Designing a nanobody against a Bertelyvirus coil containing protein

The surface that the nanobody covers on this Bertelyvirus coil containing protein is mostly helical. It brings together two stretches of the chain, with nonpolar side chains lying among acidic, basic and neutral polar ones. All structures and binding changes described here are computed by a model that assesses predicted interfaces, and none is measured.

Target sequence: MELHELREEVESGRRMLSSEAVDHLREIGEPYVKLQKELAQVGGPYLSTGYEFPMDVQGYEESHHKGEATVYVWGSWTRRGCTDKESCHLPSAYVYGTLSEQANILSGIRQQIANLQGAKAAAAEKAQHAEYLRLKQIYEPGNG

Starting nanobody: EVQLVESGGGLVQAGGSLRLSCVASGITISNAFLAWYRQPPGNERDWVATIHGSRTLYADSVKGRFTVSRDNAKNTLYLQMNSLEPEDTATYYCWDIVNNIWGQGTLVTVSS

Predicted complex (target, then binder):
């Protein structure tokens, strides 16, 4: 299904939202989206949608994103008097997971963040050490 | 900076009760994924309970005796421990799963 067909179907077939489902999707979706934003900031995969969970949820549906099953959530976000469209894809394994499965997925993202942060630190130290050795070779007493 | 500080541990007789507190700063506890763990003397940390939103999950060894709750206004997570047994003797930790932050722990000793 093309994106514009999906939008038209949702708009024309407007669904009655369950307040319980919206609250649940917010409770689990906000921490997920926050961690994905942090992952992107340290060089991880870019999200193809916004980095915010919608403030005013207008819909949700089963979908697919980057070859994985997802729950697609969309709505609006208002900041500094401006209202924008916001959306996110939450992996179906996360949304329909147990509390343990959800916690494990979030811990995995946190580990990815730590690994990327560690790789950046190691690269920086390696570059700093290489510069030290270069300077030592030029200026160290006893070289001649 | 995210910090978690446990308190409320102490010496209690078997069959007694204690309430542990975990005060959080740098996060809003109401939507956090939080857990209680315990480390018995000379052993590894064991999972006790997990909470997120309105959902809780307990280890079989504590189910029915321990209750997790929180006070959002005080940004504090609680562990109510009832019908304590000597096997519950451990240092108890709270853990923020998302931020991977542990508290320093609070010691609970249950005497027979």
């Amino acid at each position: 299904m093309e994106l514009h067909e999906l939008r038209e179907e949702v708009e024309s077939g407007r669904r009655m939202l369950s307040s319980e489902a919206v609250d649940h999707l917010r409770e689990i979706g906000e921490p997920y989206v926050k961690l994905q934003k942090e992952l992107a900031q340290v060089g991880g995969p870019y999200l193809s949608t916004g980095y915010e969970f919608p403030m005013d949820v207008q819909g949700y549906e089963e979908s697919h994103h980057k070859g994985e099953a997802t729950v697609y959530v969309w709505g609006s976000w208002t900041r500094r008097g401006c209202t924008d469209k916001e959306s996110c894809h939450l992996p179906s394994a996360y949304v329909y997971g147990t509390l343990s499965e959800q916690a494990n997925i979030l811990s995995g993202i946190r580990q990815q963040i730590a690994n990327l942060q560690g790789a950046k630190a190691a690269a920086a130290e390696k570059a700093q050490h290489a510069e030290y050795l270069r300077l030592k070779q030029i200026y160290e007493p006893g070289n001649g | 900076e995210v910090q978690l500080v446990e308190s409320g541990g102490g010496l209690v007789q078997a069959g007694g009760s204690l309430r542990l507190s975990c005060v959080a700063s740098g996060i809003t506890i109401s939507n956090a994924f939080l857990a209680w763990y315990r480390q018995p003397p000379g052993n590894e940390r064991d999972w006790v309970a997990t909470i997120h939103g309105s959902r809780t999950l307990y280890a079989d060894s504590v189910k029915g005796r321990f209750t997790v709750s929180r006070d959002n206004a005080k940004n504090t997570l609680y562990l109510q421990m009832n019908s304590l047994e000597p096997e519950d003797t451990a240092t108890y930790y709270c853990w923020d799963i998302v931020n991977n932050i542990w508290g320093q722990g609070t010691l609970v000793t249950v005497s027979s």

Numbering runs sequentially along each chain, without an antibody numbering scheme. At the start, the binder's N31 and F33 in CDR1 meet target E27 and the patch of P31, L99, Q102 and L106, respectively. CDR2 lies against target E27, I28, L99 and Q102, while CDR3 reaches A103, L106 and R110. Each round makes substitutions in the binder and is compared with the reference, the best design up to that point.

What does V to I at position 98, in CDR3, do? The predicted effect is neutral, and valine stays. V98 rests on target L106 and hydrogen-bonds through its backbone to R110. The larger isoleucine instead lies against target P31, K34 and L35, apparently trading one set of contacts for another of similar worth.

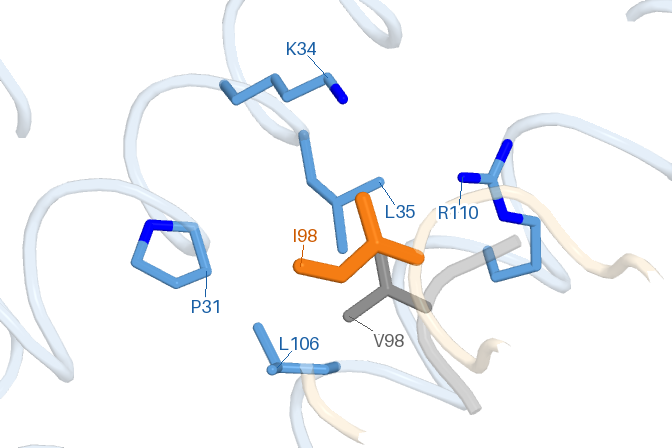
V to I at position 98 near target P31, K34, L35, L106 and R110, with the old side chain gray, the new one orange and target residues blue. Dashes in these pictures mark polar contacts in a single prediction; the discussion ignores those that don't recur across predictions.

How does N to H at position 31, in CDR1, fare? It is predicted to improve binding and becomes the reference. Both residues lie against target E27, but asparagine hydrogen-bonds to its backbone, whereas histidine bonds to the glutamate side chain. A ring that can donate a hydrogen bond plausibly suits this carboxylate. The binder's I97 also gains contact with target L106.

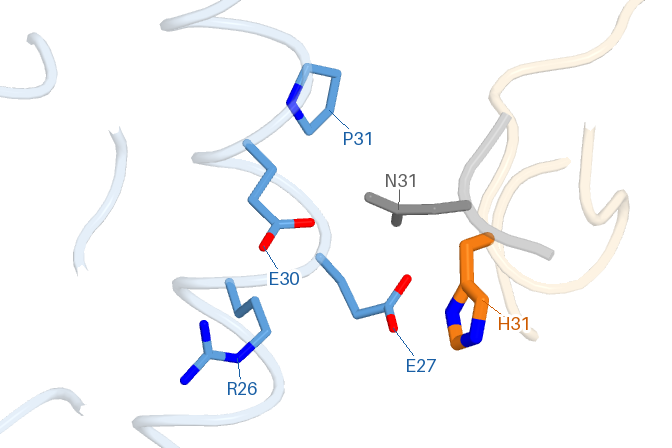
N to H at position 31 beside target R26, E27, E30 and P31.

What follows from F to Y at position 33 together with R to H at position 55? The variant is expected to be a much weaker binder and is dropped. In the reference, F33 sits among target P31, L99, Q102 and L106, while R55 of CDR2 leans on L99 and hydrogen-bonds to Q102. The variant cannot be placed reliably on the target. A hydroxyl may be awkward in that largely nonpolar patch, and histidine lacks arginine's reach, but their effects cannot be separated.

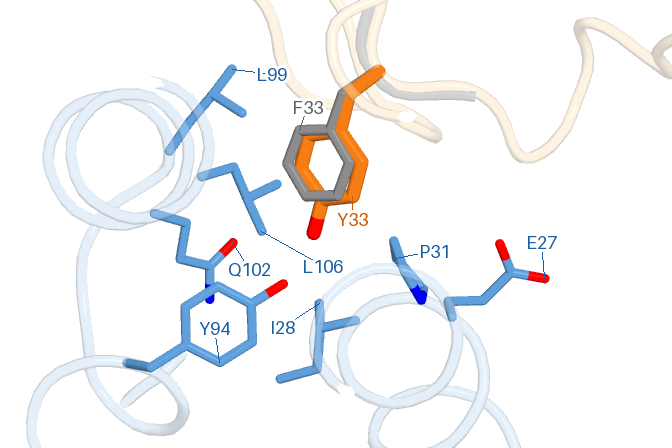
F to Y at position 33, laid onto the earlier design's pose, among target P31, L99, Q102 and L106.

And R to Y at position 55 alone? The predicted effect is strongly negative, so arginine is kept. Again no dependable binding geometry emerges. A rigid aromatic ring probably cannot imitate a flexible chain that both lies along target L99 and offers a charged, hydrogen-bonding tip to Q102.

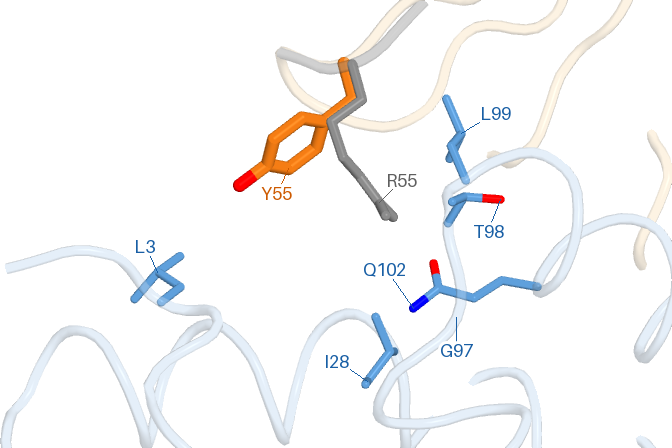
R to Y at position 55 near target I28, G97, T98, L99 and Q102.

What about R to T at position 55? This is predicted to impair binding severely and is discarded, with the binder's placement uncertain once more. Threonine is polar but probably too short to reach target Q102. Since small and bulky replacements both fare badly, arginine's particular mix of length, charge and hydrogen bonding seems to matter.

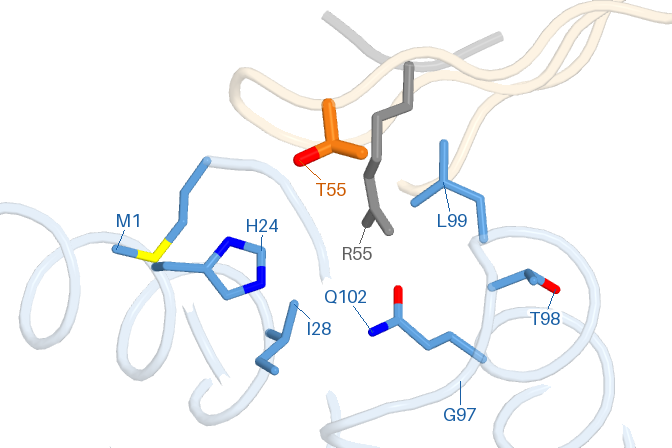
R to T at position 55 near target H24, I28, L99 and Q102.

What comes of G to R at position 53 with L to I at position 57, both in CDR2? The predicted effect is positive, and both enter the reference. Glycine has no lasting contact with the target, whereas R53 lies against E27 and forms a salt bridge with it. I57 keeps leucine's contact with target S100 and adds L99, while the binder's F33 loses Q102. Charge pairing and extra nonpolar contact could both help, but neither substitution is tested alone.

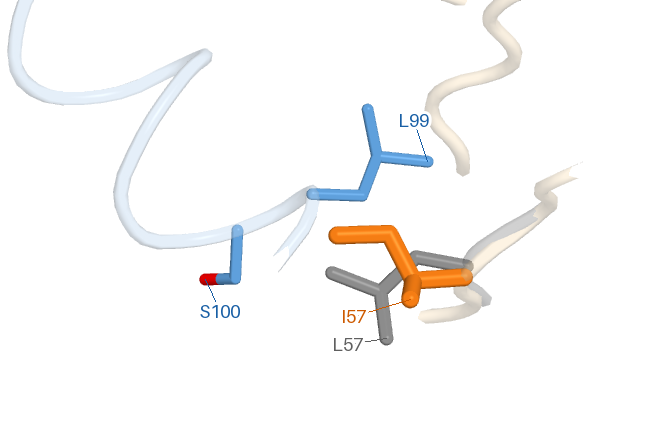
L to I at position 57 beside target L99 and S100.

How much does I to V at position 97, in CDR3, matter? It is predicted to impair binding greatly, so isoleucine remains. I97 touches target L106 and S107, and its backbone hydrogen-bonds to R110. Valine retains only L106. Although it is just one carbon smaller, that carbon may seat the loop so that its backbone can meet R110.

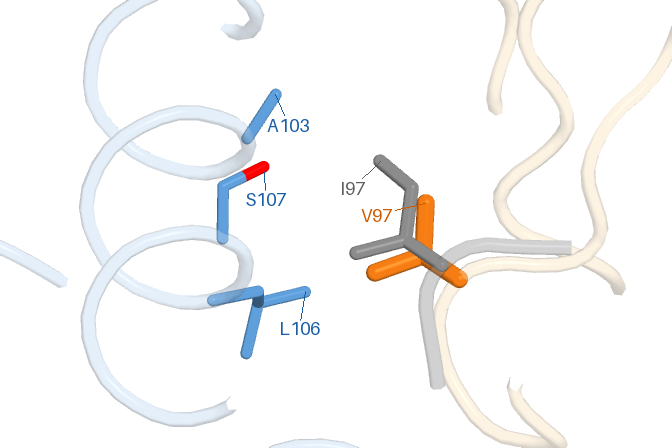
I to V at position 97 against target A103, L106 and S107.

What happens with T to D at position 50, in CDR2, plus R to Q at position 53? A much weaker binder is expected, and neither is retained. D50 touches target L99 as threonine does, but puts a charge beside a nonpolar side chain. Q53 stays against target E27 without the salt bridge. The binder's H31 also loses its hydrogen bond to E27, though H52 gains contact with L99. Either substitution could be responsible.

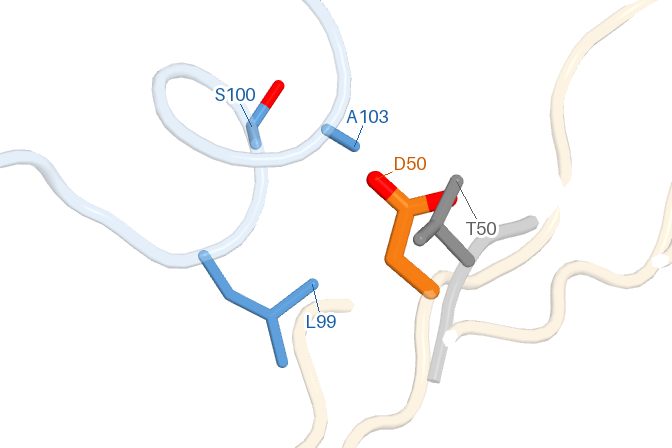
T to D at position 50 near target L99, S100 and A103.

What does T to Y at position 50 do by itself? Predicted binding is essentially unchanged, and the reference stands. Tyrosine keeps threonine's contact with target L99, extends to A103 and hydrogen-bonds to N104. These added contacts bring no clear gain, and they do not reveal why.

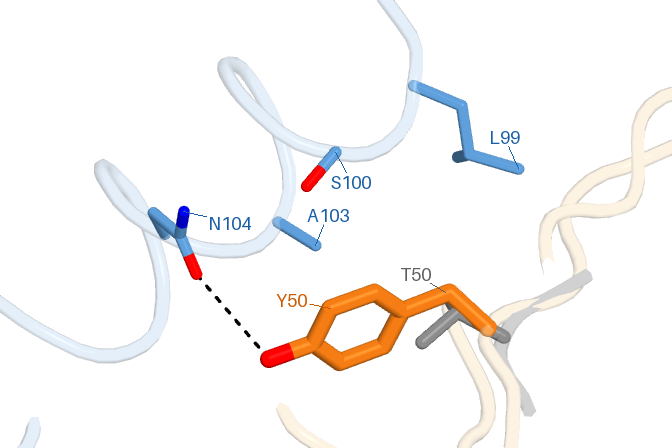
T to Y at position 50 beside target L99, S100, A103 and N104.

How does the design respond to H to N at position 31 with H to L at position 52? The predicted effect is sharply negative, and both histidines stay. Each lies against target E27 in the reference, with H31 also hydrogen-bonding to it, but the variant finds no trustworthy placement. Position 31 merely returns to its starting residue, which suggests that a nonpolar leucine beside the glutamate adds to the damage, although it is not tested separately.

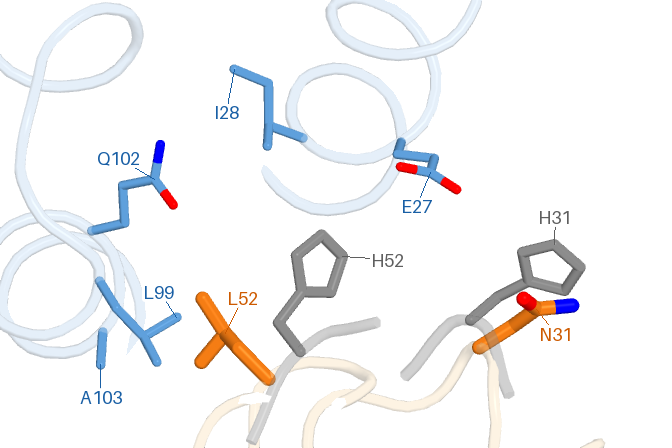
H to L at position 52 and H to N at position 31, with target E27, I28, L99 and Q102.

What is the effect of L to F at position 34, in CDR1, with R to N at position 55? The pair is predicted to impair binding heavily and is set aside. Neither residue at position 34 makes a sustained contact with the target. N55 still touches target L99 but loses the hydrogen bond to Q102. That fits the other replacements of R55, though phenylalanine could also disturb the nanobody's own packing.

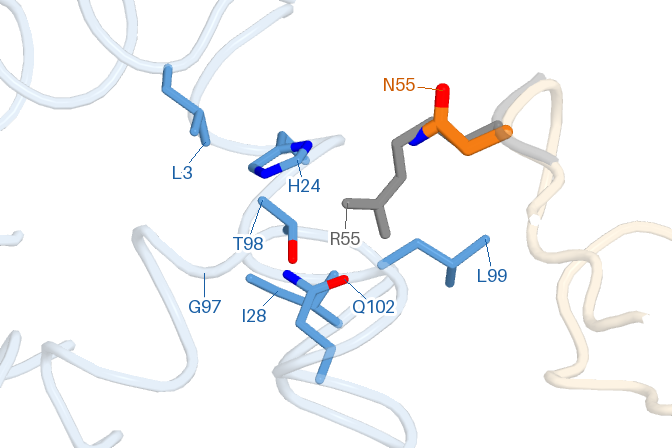
R to N at position 55 near target I28, T98, L99 and Q102.

Does N to L at position 99, in CDR3, change anything? No appreciable difference in binding is predicted, and asparagine stays. By now this residue only grazes target K34 and R110, and leucine does the same. With so little contact, its polarity seems to count for little.

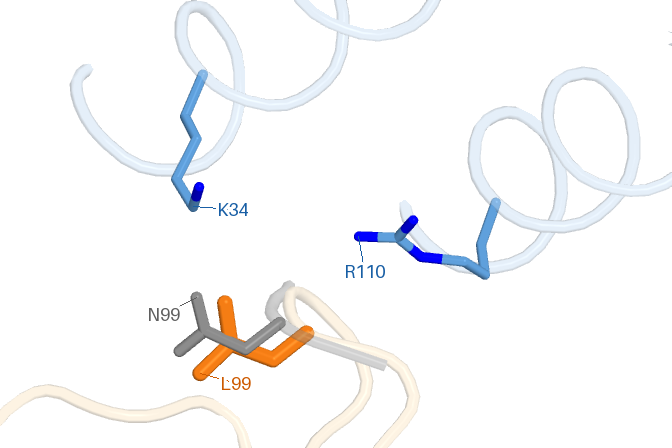
N to L at position 99 near target K34 and R110.

Where do R to W at position 53 and N to S at position 100, in CDR3, lead? The result is expected to be a far weaker binder, so the reference holds. Tryptophan lies against target E27 but cannot form a salt bridge, and the binder's H31 loses contact with E27 altogether. S100 of the binder touches target R110 as asparagine does, and F33 regains Q102. Disruption around E27 is a plausible cause, though the pairing leaves this open.

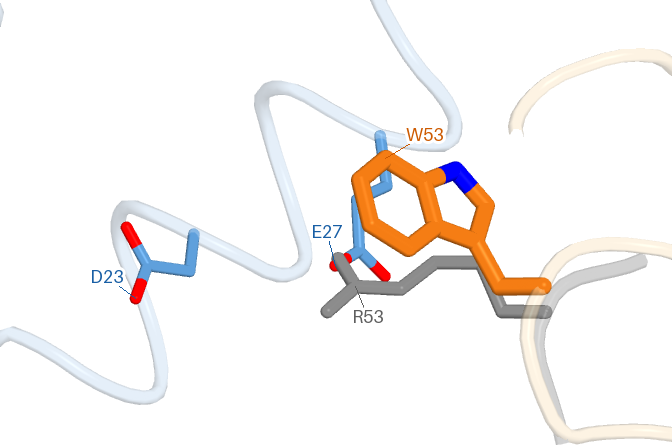
R to W at position 53 beside target D23 and E27.

What about T to Y at position 50 combined with I to D at position 57? Together they are predicted to improve binding, giving a new reference. Where threonine touches only target L99, Y50 covers L99, S100 and A103 and hydrogen-bonds to N104. D57 exchanges isoleucine's packing on target L99 and S100 for a hydrogen bond to S100. Since tyrosine alone is neutral, the gain appears to need aspartate, either by itself or in partnership with the ring.

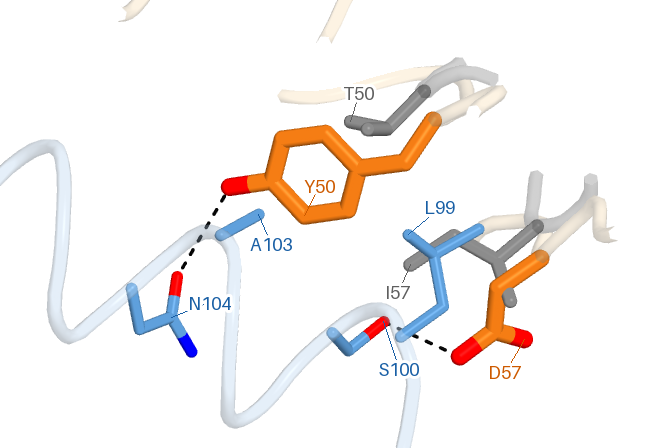
T to Y at position 50 and I to D at position 57, with target L99, S100, A103 and N104.

How does R to Y at position 53 with N to S at position 100 compare? The predicted effect is negligible, and neither is adopted. R53 now forms salt bridges with target D23 and E27, whereas tyrosine only rests on E27. The binder's H31 loses E27 and F33 loses P31, but F33 gains A103 and V98 gains K34. Position 100 still touches target R110. The contacts do not explain why this pair is tolerated when the tryptophan pair is not, though the references differ. Evidently the salt bridges are not always essential.

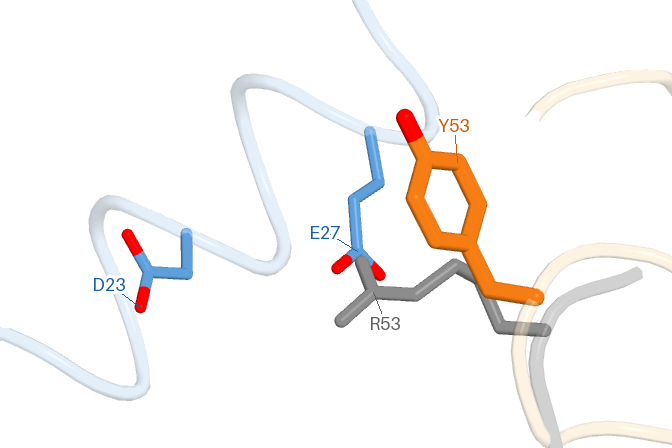
R to Y at position 53 beside target D23 and E27.

What results from H to Y at position 31 and V to Q at position 98? The variant is expected to be a weaker binder and is not kept. Unlike histidine, Y31 holds no stable contact with target E27, and the binder's R53 loses its salt bridge to D23. Q98 preserves valine's current contact with target P31 and backbone hydrogen bond to R110, but gives up L35. The cost could come from the acidic patch, the nonpolar one or both.

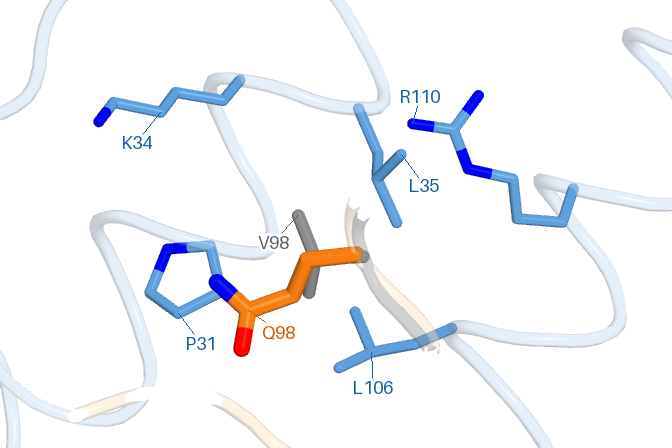
V to Q at position 98 among target P31, K34, L35, L106 and R110.

What do Y to W at position 50 and N to L at position 100 bring? The predicted effect is negative, and the reference is unchanged. Tryptophan covers target L99, S100 and A103 as tyrosine does, but lacks the hydrogen bond to N104. Leucine keeps asparagine's contact with target R110. Elsewhere, the binder's R53, W95 and I97 lose D23, S107 and A103, respectively, while F33 gains Q102 and V98 gains K34. The larger ring may shift the binder, although leucine could contribute too.

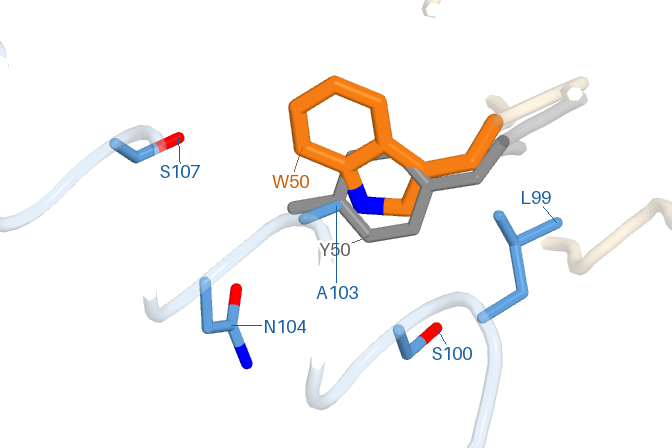
Y to W at position 50 near target L99, S100, A103, N104 and S107.

The best design overall carries N to H at position 31, T to Y at position 50, G to R at position 53 and L to D at position 57. It is expected to be a much stronger binder than the starting nanobody, and its interface is modelled with confidence.

Final nanobody: EVQLVESGGGLVQAGGSLRLSCVASGITISHAFLAWYRQPPGNERDWVAYIHRSRTDYADSVKGRFTVSRDNAKNTLYLQMNSLEPEDTATYYCWDIVNNIWGQGTLVTVSS

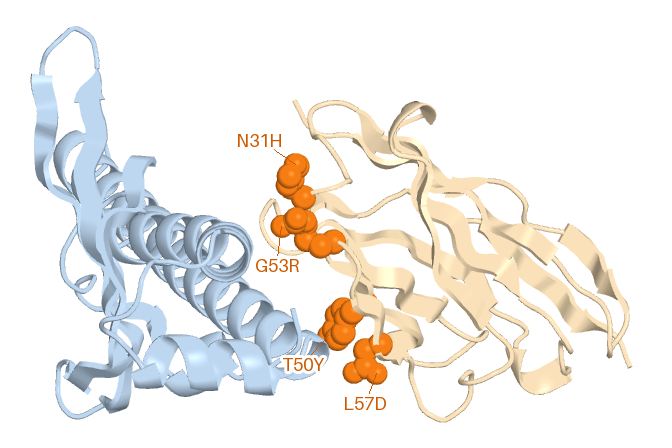
The whole final complex, with the target pale blue, the binder pale orange and side chains that differ from the start as orange spheres.

For this target, the predictions favor hydrogen-bond donors and positive charge around acidic D23 and E27, supplied by binder H31, H52 and R53, although tyrosine can be tolerated at 53. On the nonpolar surface formed by target P31, L35, L99, A103 and L106, they favor binder F33, a full-length isoleucine at 97, and valine or isoleucine at 98. Binder position 55 calls for arginine, reaching past target L99 to Q102. Beside target S100 and N104, the preferred arrangement is binder Y50 together with D57, while binder position 99 appears permissive.

The clearest things to avoid, by these predictions, are replacing R55 and shortening I97. Binder Y31, Y33, F34, D50, W50, L52, Q53, W53, Q98 and L100 also deserve caution, but each appears only in an unfavorable pair, so its individual cost is unknown.